The target is a cytochrome c5 family protein from Spongiibacter, or possibly one domain of it. The binding site is mostly loops, with a few helical residues, and the binder is a 116-residue nanobody.

Target sequence: MKIWPIPVGVMLLWCAPFVGAETGKSGEEVYQAICQACHASGVGNAPVMGDPVAWSSRAEAGMEALYDHAINGLSDKGVMPPMGMCMQCSEEEVKAAVDYILEQSR

Starting nanobody: QVQLVESGGGLVQPRGSLRLSCAASGFTIPPVFMSWYRQAPGKEREMVSTILLAIGLANYSDSVKGRFTISRDNAKNTVYLHMNSLKPEDTAVYYCNALAPGLNPWGQGTQVTVSS

Modelled complex:
Amino acid sequence: MKIWPIPVGVMLLWCAPFVGAETGKSGEEVYQAICQACHASGVGNAPVMGDPVAWSSRAEAGMEALYDHAINGLSDKGVMPPMGMCMQCSEEEVKAAVDYILEQSR
Amino acid sequence: QVQLVESGGGLVQPRGSLRLSCAASGFTIPPVFMSWYRQAPGKEREMVSTILLAIGLANYSDSVKGRFTISRDNAKNTVYLHMNSLKPEDTAVYYCNALAPGLNPWGQGTQVTVSS
Repeated sequence: MKIWPIPVGVMLLWCAPFVGAETGKSGEEVYQAICQACHASGVGNAPVMGDPVAWSSRAEAGMEALYDHAINGLSDKGVMPPMGMCMQCSEEEVKAAVDYILEQSR
Repeated sequence: QVQLVESGGGLVQPRGSLRLSCAASGFTIPPVFMSWYRQAPGKEREMVSTILLAIGLANYSDSVKGRFTISRDNAKNTVYLHMNSLKPEDTAVYYCNALAPGLNPWGQGTQVTVSS
């Protein structure tokens, strides 16, 4: 009869390294970092933040259309580059910037 | 007829440099932005850099930041991509794109090959 002592539970304490969630920028932070280059003054015929007429007419197509235009770009009634030139932003960060601009343009 | 013509691609050794050019012509209303994209074999096309032509504001993907520089010559309707410290992973077809009212044309592309 062969009995091997089985060590009681080496519990593999998998301590996941703490992953900082510091990369999510607010809509205002994204706006100030890059979007304001066009949307503060209307460079490139961009709709100006704070102009409720310009933004209400664009919002008539719906929020998903505005998000799509910001993410994928727009060339028909103005020019908007994909991601608003923010190549370091996530899509959610770009959507947050759209929300910020609309909030400021009511 | 609007047209974008890329040039300057070729074969280069690692840590080498290239300058790509994209000449824009035929636009009734000039482009507002011009961009470089690239597509490596088996990968989706990705944006590399873009520039707002009126003021020269530029941005870059993280994969090329610090190594590539976009510049413009508005008198010639031309943008350049200055590529330094090239790596084998920069091997791709590089495409020029312009963004103008009602128009978003693409060039035919220029091959950049960085030997490994």

Nothing here is measured: every structure is modelled, and every effect on binding is a computational judgement of that modelled interface. Residues are numbered sequentially along each chain, not by an antibody scheme.

At the start, the binder's CDR1 and CDR3 loops meet the target's stretch from Ser75 to Pro81, while CDR2 and nearby framework residues reach from Pro82 to Gln88. Each trial mutates the incumbent, the best design so far, and is compared with it.

Trial 1 makes L99W and A100G in CDR3. Leu99 rests against the target's Ser75, Val79, Met80 and Pro81, while Ala100 grazes Ser75 and Val79. Is the variant predicted to gain or lose affinity?

Result: It loses a great deal of predicted affinity, and no reliable binding pose emerges. Tryptophan may be too bulky for leucine's place, and glycine may loosen the loop.

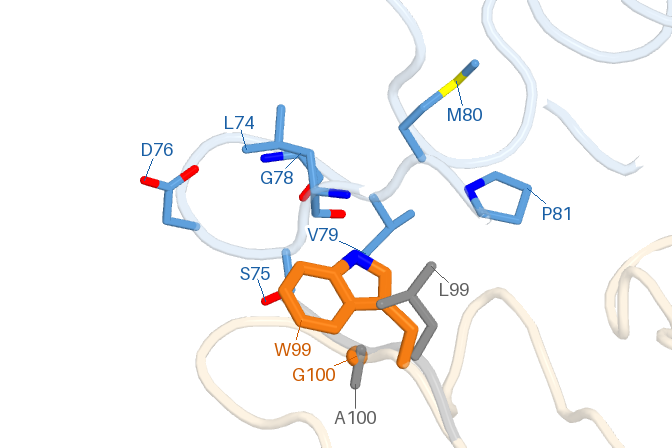
L99W and A100G overlaid on the incumbent's pose near target Ser75, Val79, Met80 and Pro81, with old side chains gray, new ones orange and target residues blue. Each close-up shows one of several predicted models, with close polar atoms joined by dashes; the text goes by what most predictions agree on, which may be fewer bonds.

Trial 2 makes T50W and N59W in CDR2. Thr50 touches the target's Met85 and Met87, and Asn59 hydrogen-bonds to Gln88 and the Met85 backbone. Does the modelled association weaken or strengthen?

Result: It weakens, and the variant cannot be placed with confidence. Two large rings probably crowd this patch, and tryptophan is unlikely to reproduce asparagine's hydrogen bonds.

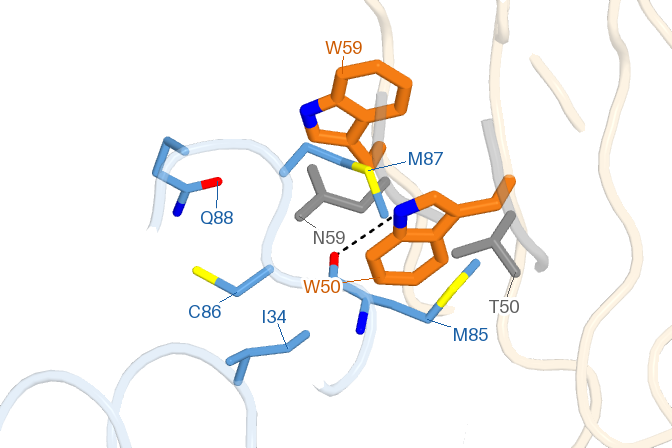
T50W and N59W beside target Met85, Met87 and Gln88.

Trial 3 pairs N59L with L99I. Asn59 bonds to the target's Met85 and Gln88, and Leu99 lies against Ser75 and Val79 through Pro81. Should this binder bind better?

Result: No, predicted binding is far worse, with no dependable pose. A leucine side chain cannot hydrogen-bond at 59, and isoleucine's earlier branch point may fit poorly at 99.

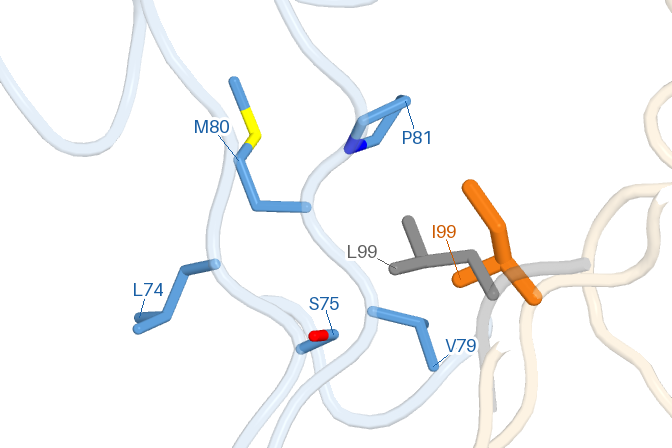
L99I near target Ser75, Val79, Met80 and Pro81.

Trial 4 makes F33I in CDR1 and L57Q in CDR2. Phe33 covers the target's Val79, Pro81 and Met85, while Leu57 brushes Ile34, Ala37 and Met85. Say whether computed affinity rises or falls.

Result: It falls steeply, and the pose is uncertain. Glutamine may suit its nonpolar neighbours poorly, but the two mutations' effects cannot be separated.

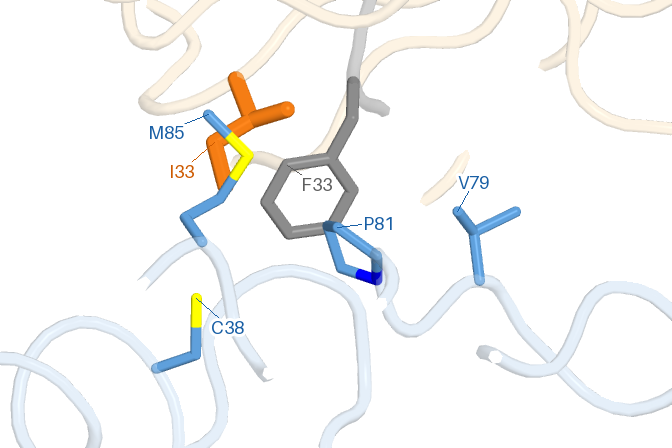
F33I near target Val79, Pro81 and Met85.

Trial 5 makes F33Y and G102S. Phe33 contacts the target's Val79, Pro81 and Met85, and Gly102 in CDR3 shares a backbone hydrogen bond with Ser75. Is the association expected to weaken or strengthen?

Result: It is expected to weaken greatly, and no trustworthy pose remains. Tyrosine's hydroxyl may lack room or a partner in this nonpolar patch, though the serine could also be responsible.

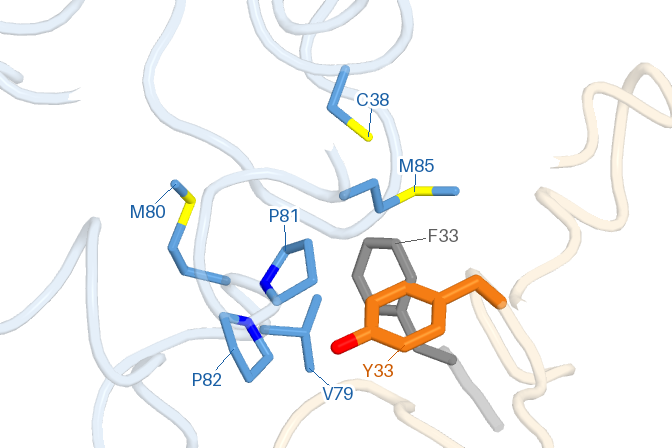
F33Y among target Val79, Pro81, Pro82 and Met85.

Trial 6 combines F33T with N104R. Phe33 sits against the target's Val79, Pro81 and Met85, whereas Asn104 in CDR3 hardly reaches Ser75. Does the pair improve predicted binding?

Result: Yes, predicted binding goes up, and this variant becomes the incumbent. Thr33 keeps Pro81 and Met85 but gives up Val79. Arg104 lies along the target's Gly73 and Ser75, hydrogen-bonding to Ser75 and the backbones of Asn72 and Gly73. Its long side chain, rich in hydrogen-bond donors, plausibly reaches groups that asparagine cannot, although the two mutations share the credit.

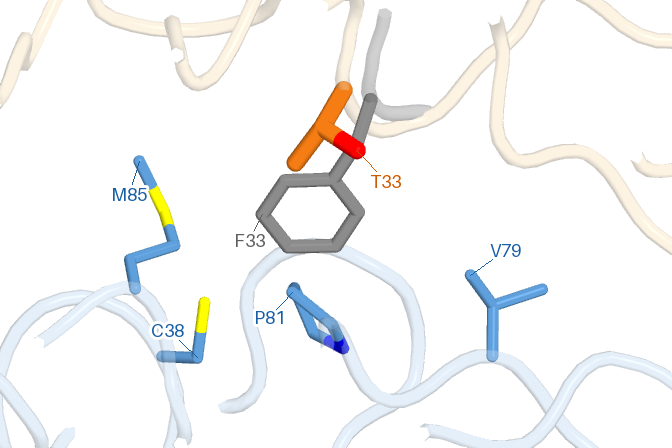
F33T near target Val79, Pro81 and Met85.

Trial 7 makes P101I and L103V in CDR3. Pro101 touches the target's Val79, and Leu103 skims Ser75. Does the variant gain or lose modelled affinity?

Result: It gains, and both mutations are carried forward. Ile101 now leans on the target's Lys77, while Val103 stays marginal. The binder's Gly102 adds a backbone bond to Asp76, and its Asp62 bonds to Gln88 as Asn59 lets go of that residue. Removing proline's ring may let CDR3 settle along the target loop.

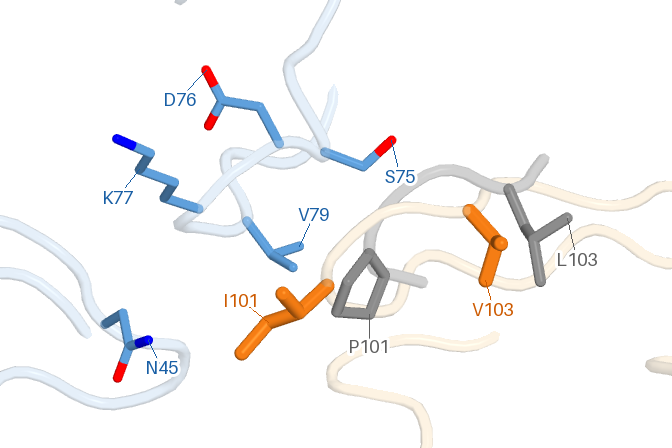
P101I and L103V near target Ser75, Asp76, Lys77 and Val79.

Trial 8 makes V32F in CDR1 and L57F in CDR2. In the incumbent, Val32 contacts the target's Gly44 and Val79, and Leu57 contacts Ile34. Does this weaken or strengthen the computed association?

Result: It weakens it. Phe32 adds the target's Val43 and Pro81, and Phe57 adds Ala37 and Met85, but CDR3 loses its Lys77 contact and its backbone bond to Asp76. The rings may win local contact at the cost of shifting the binder.

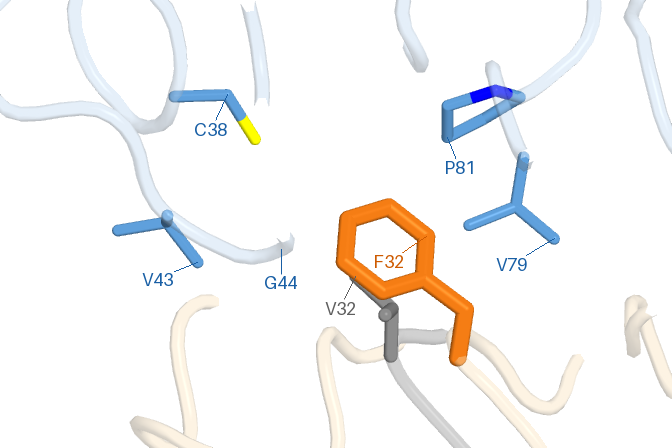
V32F against target Val43, Gly44, Val79 and Pro81.

Trial 9 makes L52F in CDR2 together with G102D. Leu52 rests on the target's Cys38 and Met85, and Gly102 has backbone bonds to Ser75 and Asp76. Is better binding predicted?

Result: No, predicted binding is much worse. Phe52 keeps its partners and adds the target's Val43, but Asp102 retains only the Ser75 bond. Repulsion between the new carboxylate and the target's Asp76 is a plausible cause.

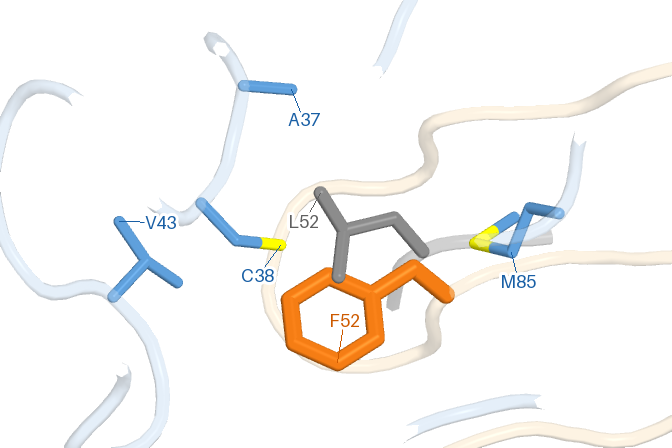
L52F near target Cys38, Val43 and Met85.

Trial 10 makes T50K and G102L. Thr50 touches the target's Met85, and Gly102 bonds to the backbones of Ser75 and Asp76. Which way does predicted affinity move?

Result: It drops sharply, leaving no credible pose. Lysine would bring a charge against nonpolar methionine, and leucine offers acidic Asp76 no polar partner.

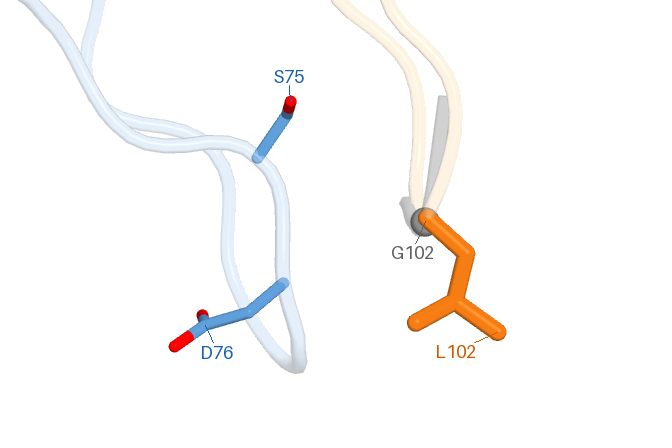
G102L overlaid on the incumbent's pose beside target Ser75 and Asp76.

Trial 11 makes V32Y and R104N. Val32 meets the target's Gly44 and Val79. Arg104 touches Leu74 and Ser75 and hydrogen-bonds to Asn72, Gly73 and Ser75. Is the modelled association weaker or stronger?

Result: It is weaker. Tyr32 keeps valine's contacts and bonds to the target's Val43 and Gly44 backbones, but Asn104 only grazes Ser75, and Gly102 loses its bond to Asp76. The gains in CDR1 apparently do not cover the losses in CDR3.

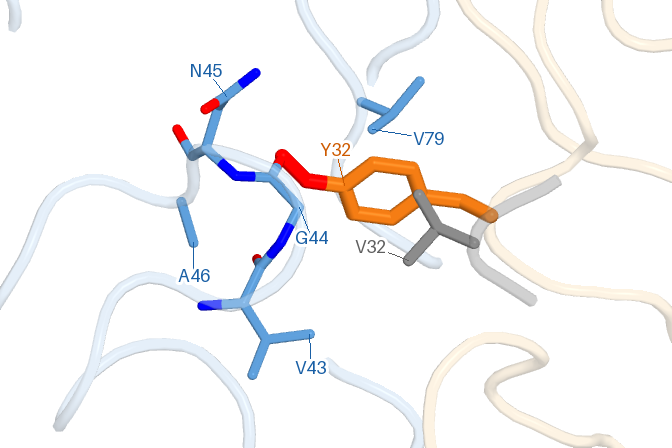
V32Y near target Val43, Gly44 and Val79.

Trial 12 makes T50S and L52R. Both old residues contact the target's Met85, and Leu52 also meets Cys38. Would the variant be expected to bind better?

Result: No, it is expected to bind far worse, and its placement is unresolved. Losing threonine's methyl group and introducing a charge probably both suit this sulfur-rich, nonpolar surface badly.

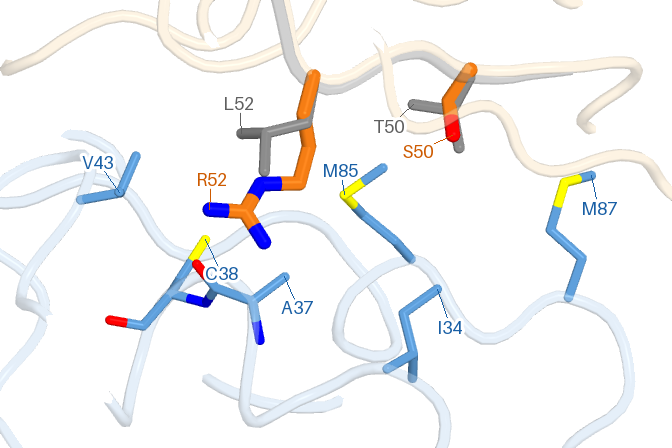
L52R and T50S overlaid on the incumbent's pose near target Cys38, Met85 and Met87.

Trial 13 makes N59Y and R104H. Asn59 bonds to the target's Met85 backbone and touches Met87, while Arg104 engages Asn72 through Ser75. Is computed affinity gained or lost?

Result: Much of it is lost, and no convincing pose is found. Hydrogen bonds at both ends of the site are likely at stake, since tyrosine is bulkier than asparagine and histidine shorter than arginine.

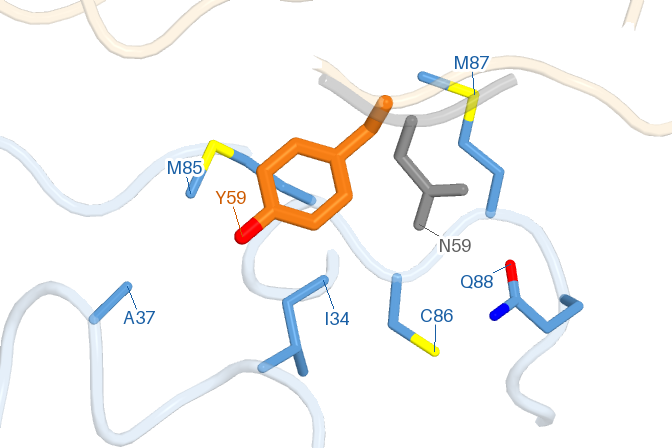
N59Y near target Met85, Met87 and Gln88.

Trial 14 makes I101V and R104F. Ile101 leans on the target's Lys77, and Arg104 bonds to Asn72, Gly73 and Ser75. Do these mutations weaken or strengthen the predicted association?

Result: They weaken it. Val101 makes only glancing contacts, and Phe104 lies against the target's Pro82 with none of arginine's hydrogen bonds. Shorter reach at one position and lost donors at the other may both matter.

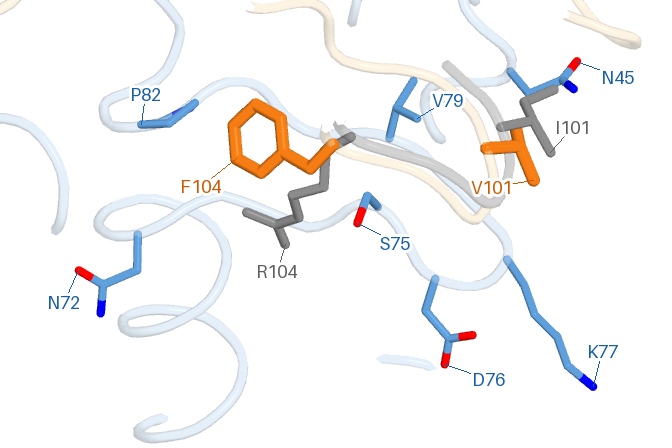
R104F and I101V near target Asn72, Ser75, Lys77 and Pro82.

Trial 15 restores two starting residues with T33F and R104N. Thr33 touches the target's Pro81, and Arg104 holds the stretch from Asn72 to Ser75. Does modelled binding improve?

Result: No, it becomes far worse. Phe33 regains the target's Val79 and Met85, but Asn104 scarcely meets Ser75, Val32 leaves Gly44, and Leu52 trades Cys38 and Met85 for Val43. The ring may displace its neighbours just as arginine's bonds disappear. This agrees with trial 6, again without separating the two positions.

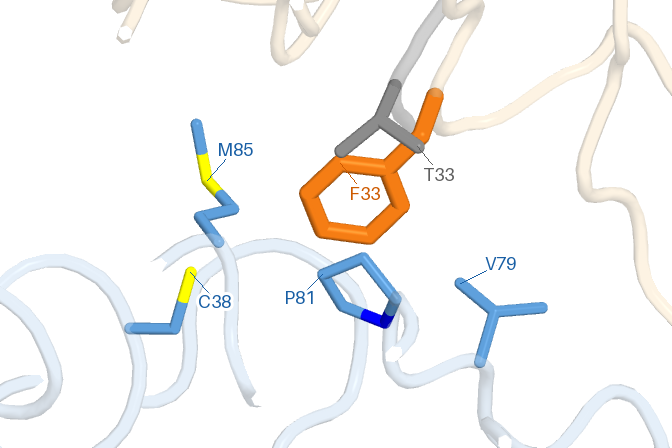
T33F near target Cys38, Val79, Pro81 and Met85.

Trial 16 makes T50I and G102R. Thr50 contacts the target's Met85, and Gly102 has backbone bonds to Ser75 and Asp76. Say whether the variant gains or loses predicted affinity.

Result: It gains, and takes over as the incumbent. Ile50 stays on Met85, and Ile101 picks up the target's Gly78. Arg102 loses the Ser75 bond but keeps the one to Asp76 and also lies against that residue. Isoleucine plausibly matches methionine better, and a positive charge should suit Asp76, though no salt bridge is seen and neither mutation is tested alone.

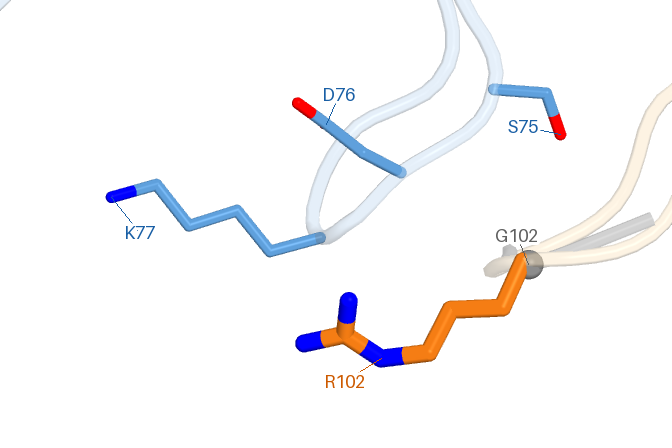
G102R beside target Ser75, Asp76 and Lys77.

Trial 17 makes L99S and R104I. In the incumbent, Leu99 covers the target's Val79 and Pro81, and Arg104 simply rests against Ser75. Does the computed association weaken or strengthen?

Result: It weakens. Ser99 retains only Pro81, and Ile104 has no stable partner. Ile101 also loses the target's Lys77 and Gly78, and Arg102 its bond to Asp76, suggesting that the replaced residues help seat the whole loop.

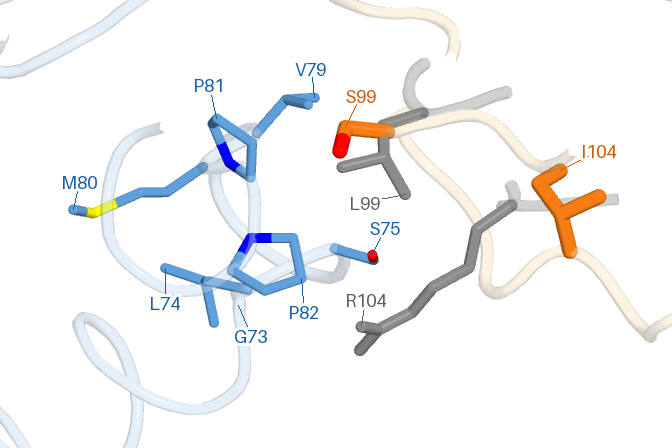
L99S and R104I near target Ser75, Val79 and Pro81.

Trial 18 makes V32D and I101L. Val32 sits against the target's Gly44 and Val79, and Ile101 against Lys77 and Gly78. Is this binder predicted to bind better?

Result: No, it is predicted to bind far worse and has no well-defined pose. A charge beside nonpolar Val79 is the likelier problem, although leucine's different shape may contribute.

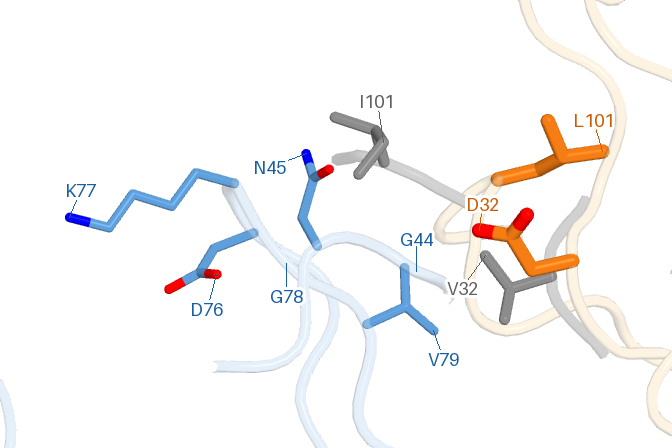
I101L and V32D overlaid on the incumbent's pose near target Gly44, Lys77, Gly78 and Val79.

Trial 19 makes T33V and R104P. Thr33 touches the target's Pro81, and Arg104 touches Ser75. Does modelled affinity rise or fall?

Result: It falls a long way. Val33 keeps Pro81, but Pro104 makes no lasting contact and Arg102 comes away from the target's Asp76. Proline may distort CDR3 as well as remove arginine's reach.

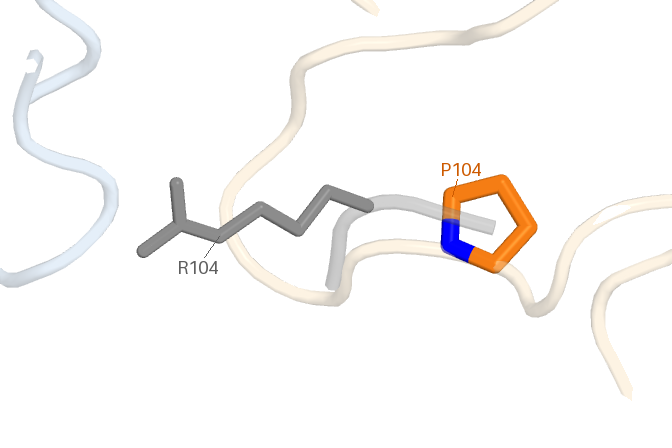
R104P, with the earlier binder overlaid on the new pose and no target residue close enough to draw.

The best design overall comes from trial 16 and carries F33T, T50I, P101I, G102R, L103V and N104R. Its predicted binding is far better than the starting nanobody's, though its modelled interface is only moderately confident.

Final nanobody: QVQLVESGGGLVQPRGSLRLSCAASGFTIPPVTMSWYRQAPGKEREMVSIILLAIGLANYSDSVKGRFTISRDNAKNTVYLHMNSLKPEDTAVYYCNALAIRVRPWGQGTQVTVSS

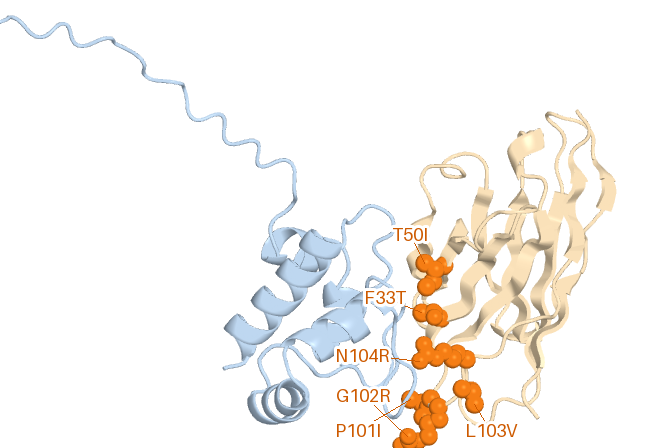
The final complex, with the target pale blue, the binder pale orange and side chains that differ from the start as orange spheres.

Because every trial changes two residues, what this target wants at any one position is an inference. Against its nonpolar surface, the predictions favor uncharged side chains of modest size: the binder's Val32 on Gly44 and Val79, Thr33 on Pro81, Leu99 on Val79 and Pro81, Ile50 on Met85, and Leu52 on Cys38 and Met85. Nearby, they favor keeping the binder's small, polar Asn59 for its bonds to the Met85 backbone and Gln88. The unmutated framework adds Met47 against the target's Pro82 and Met87, and a backbone bond from Tyr60 to Gln88.

Along the target's more polar loop, the predictions favor Ile101 against Lys77 and Gly78, and long, positively charged arginines at 102 and 104, beside Asp76 and Ser75. Every variant that gives up Arg104 fares worse. They disfavor aromatic replacements at 32, 33, 50, 52, 57, 59 and 99, charges at 32, 50 and 52, and an acidic residue at 102. Extra local contact appears to be a poor trade when it loosens CDR3's hold on the target.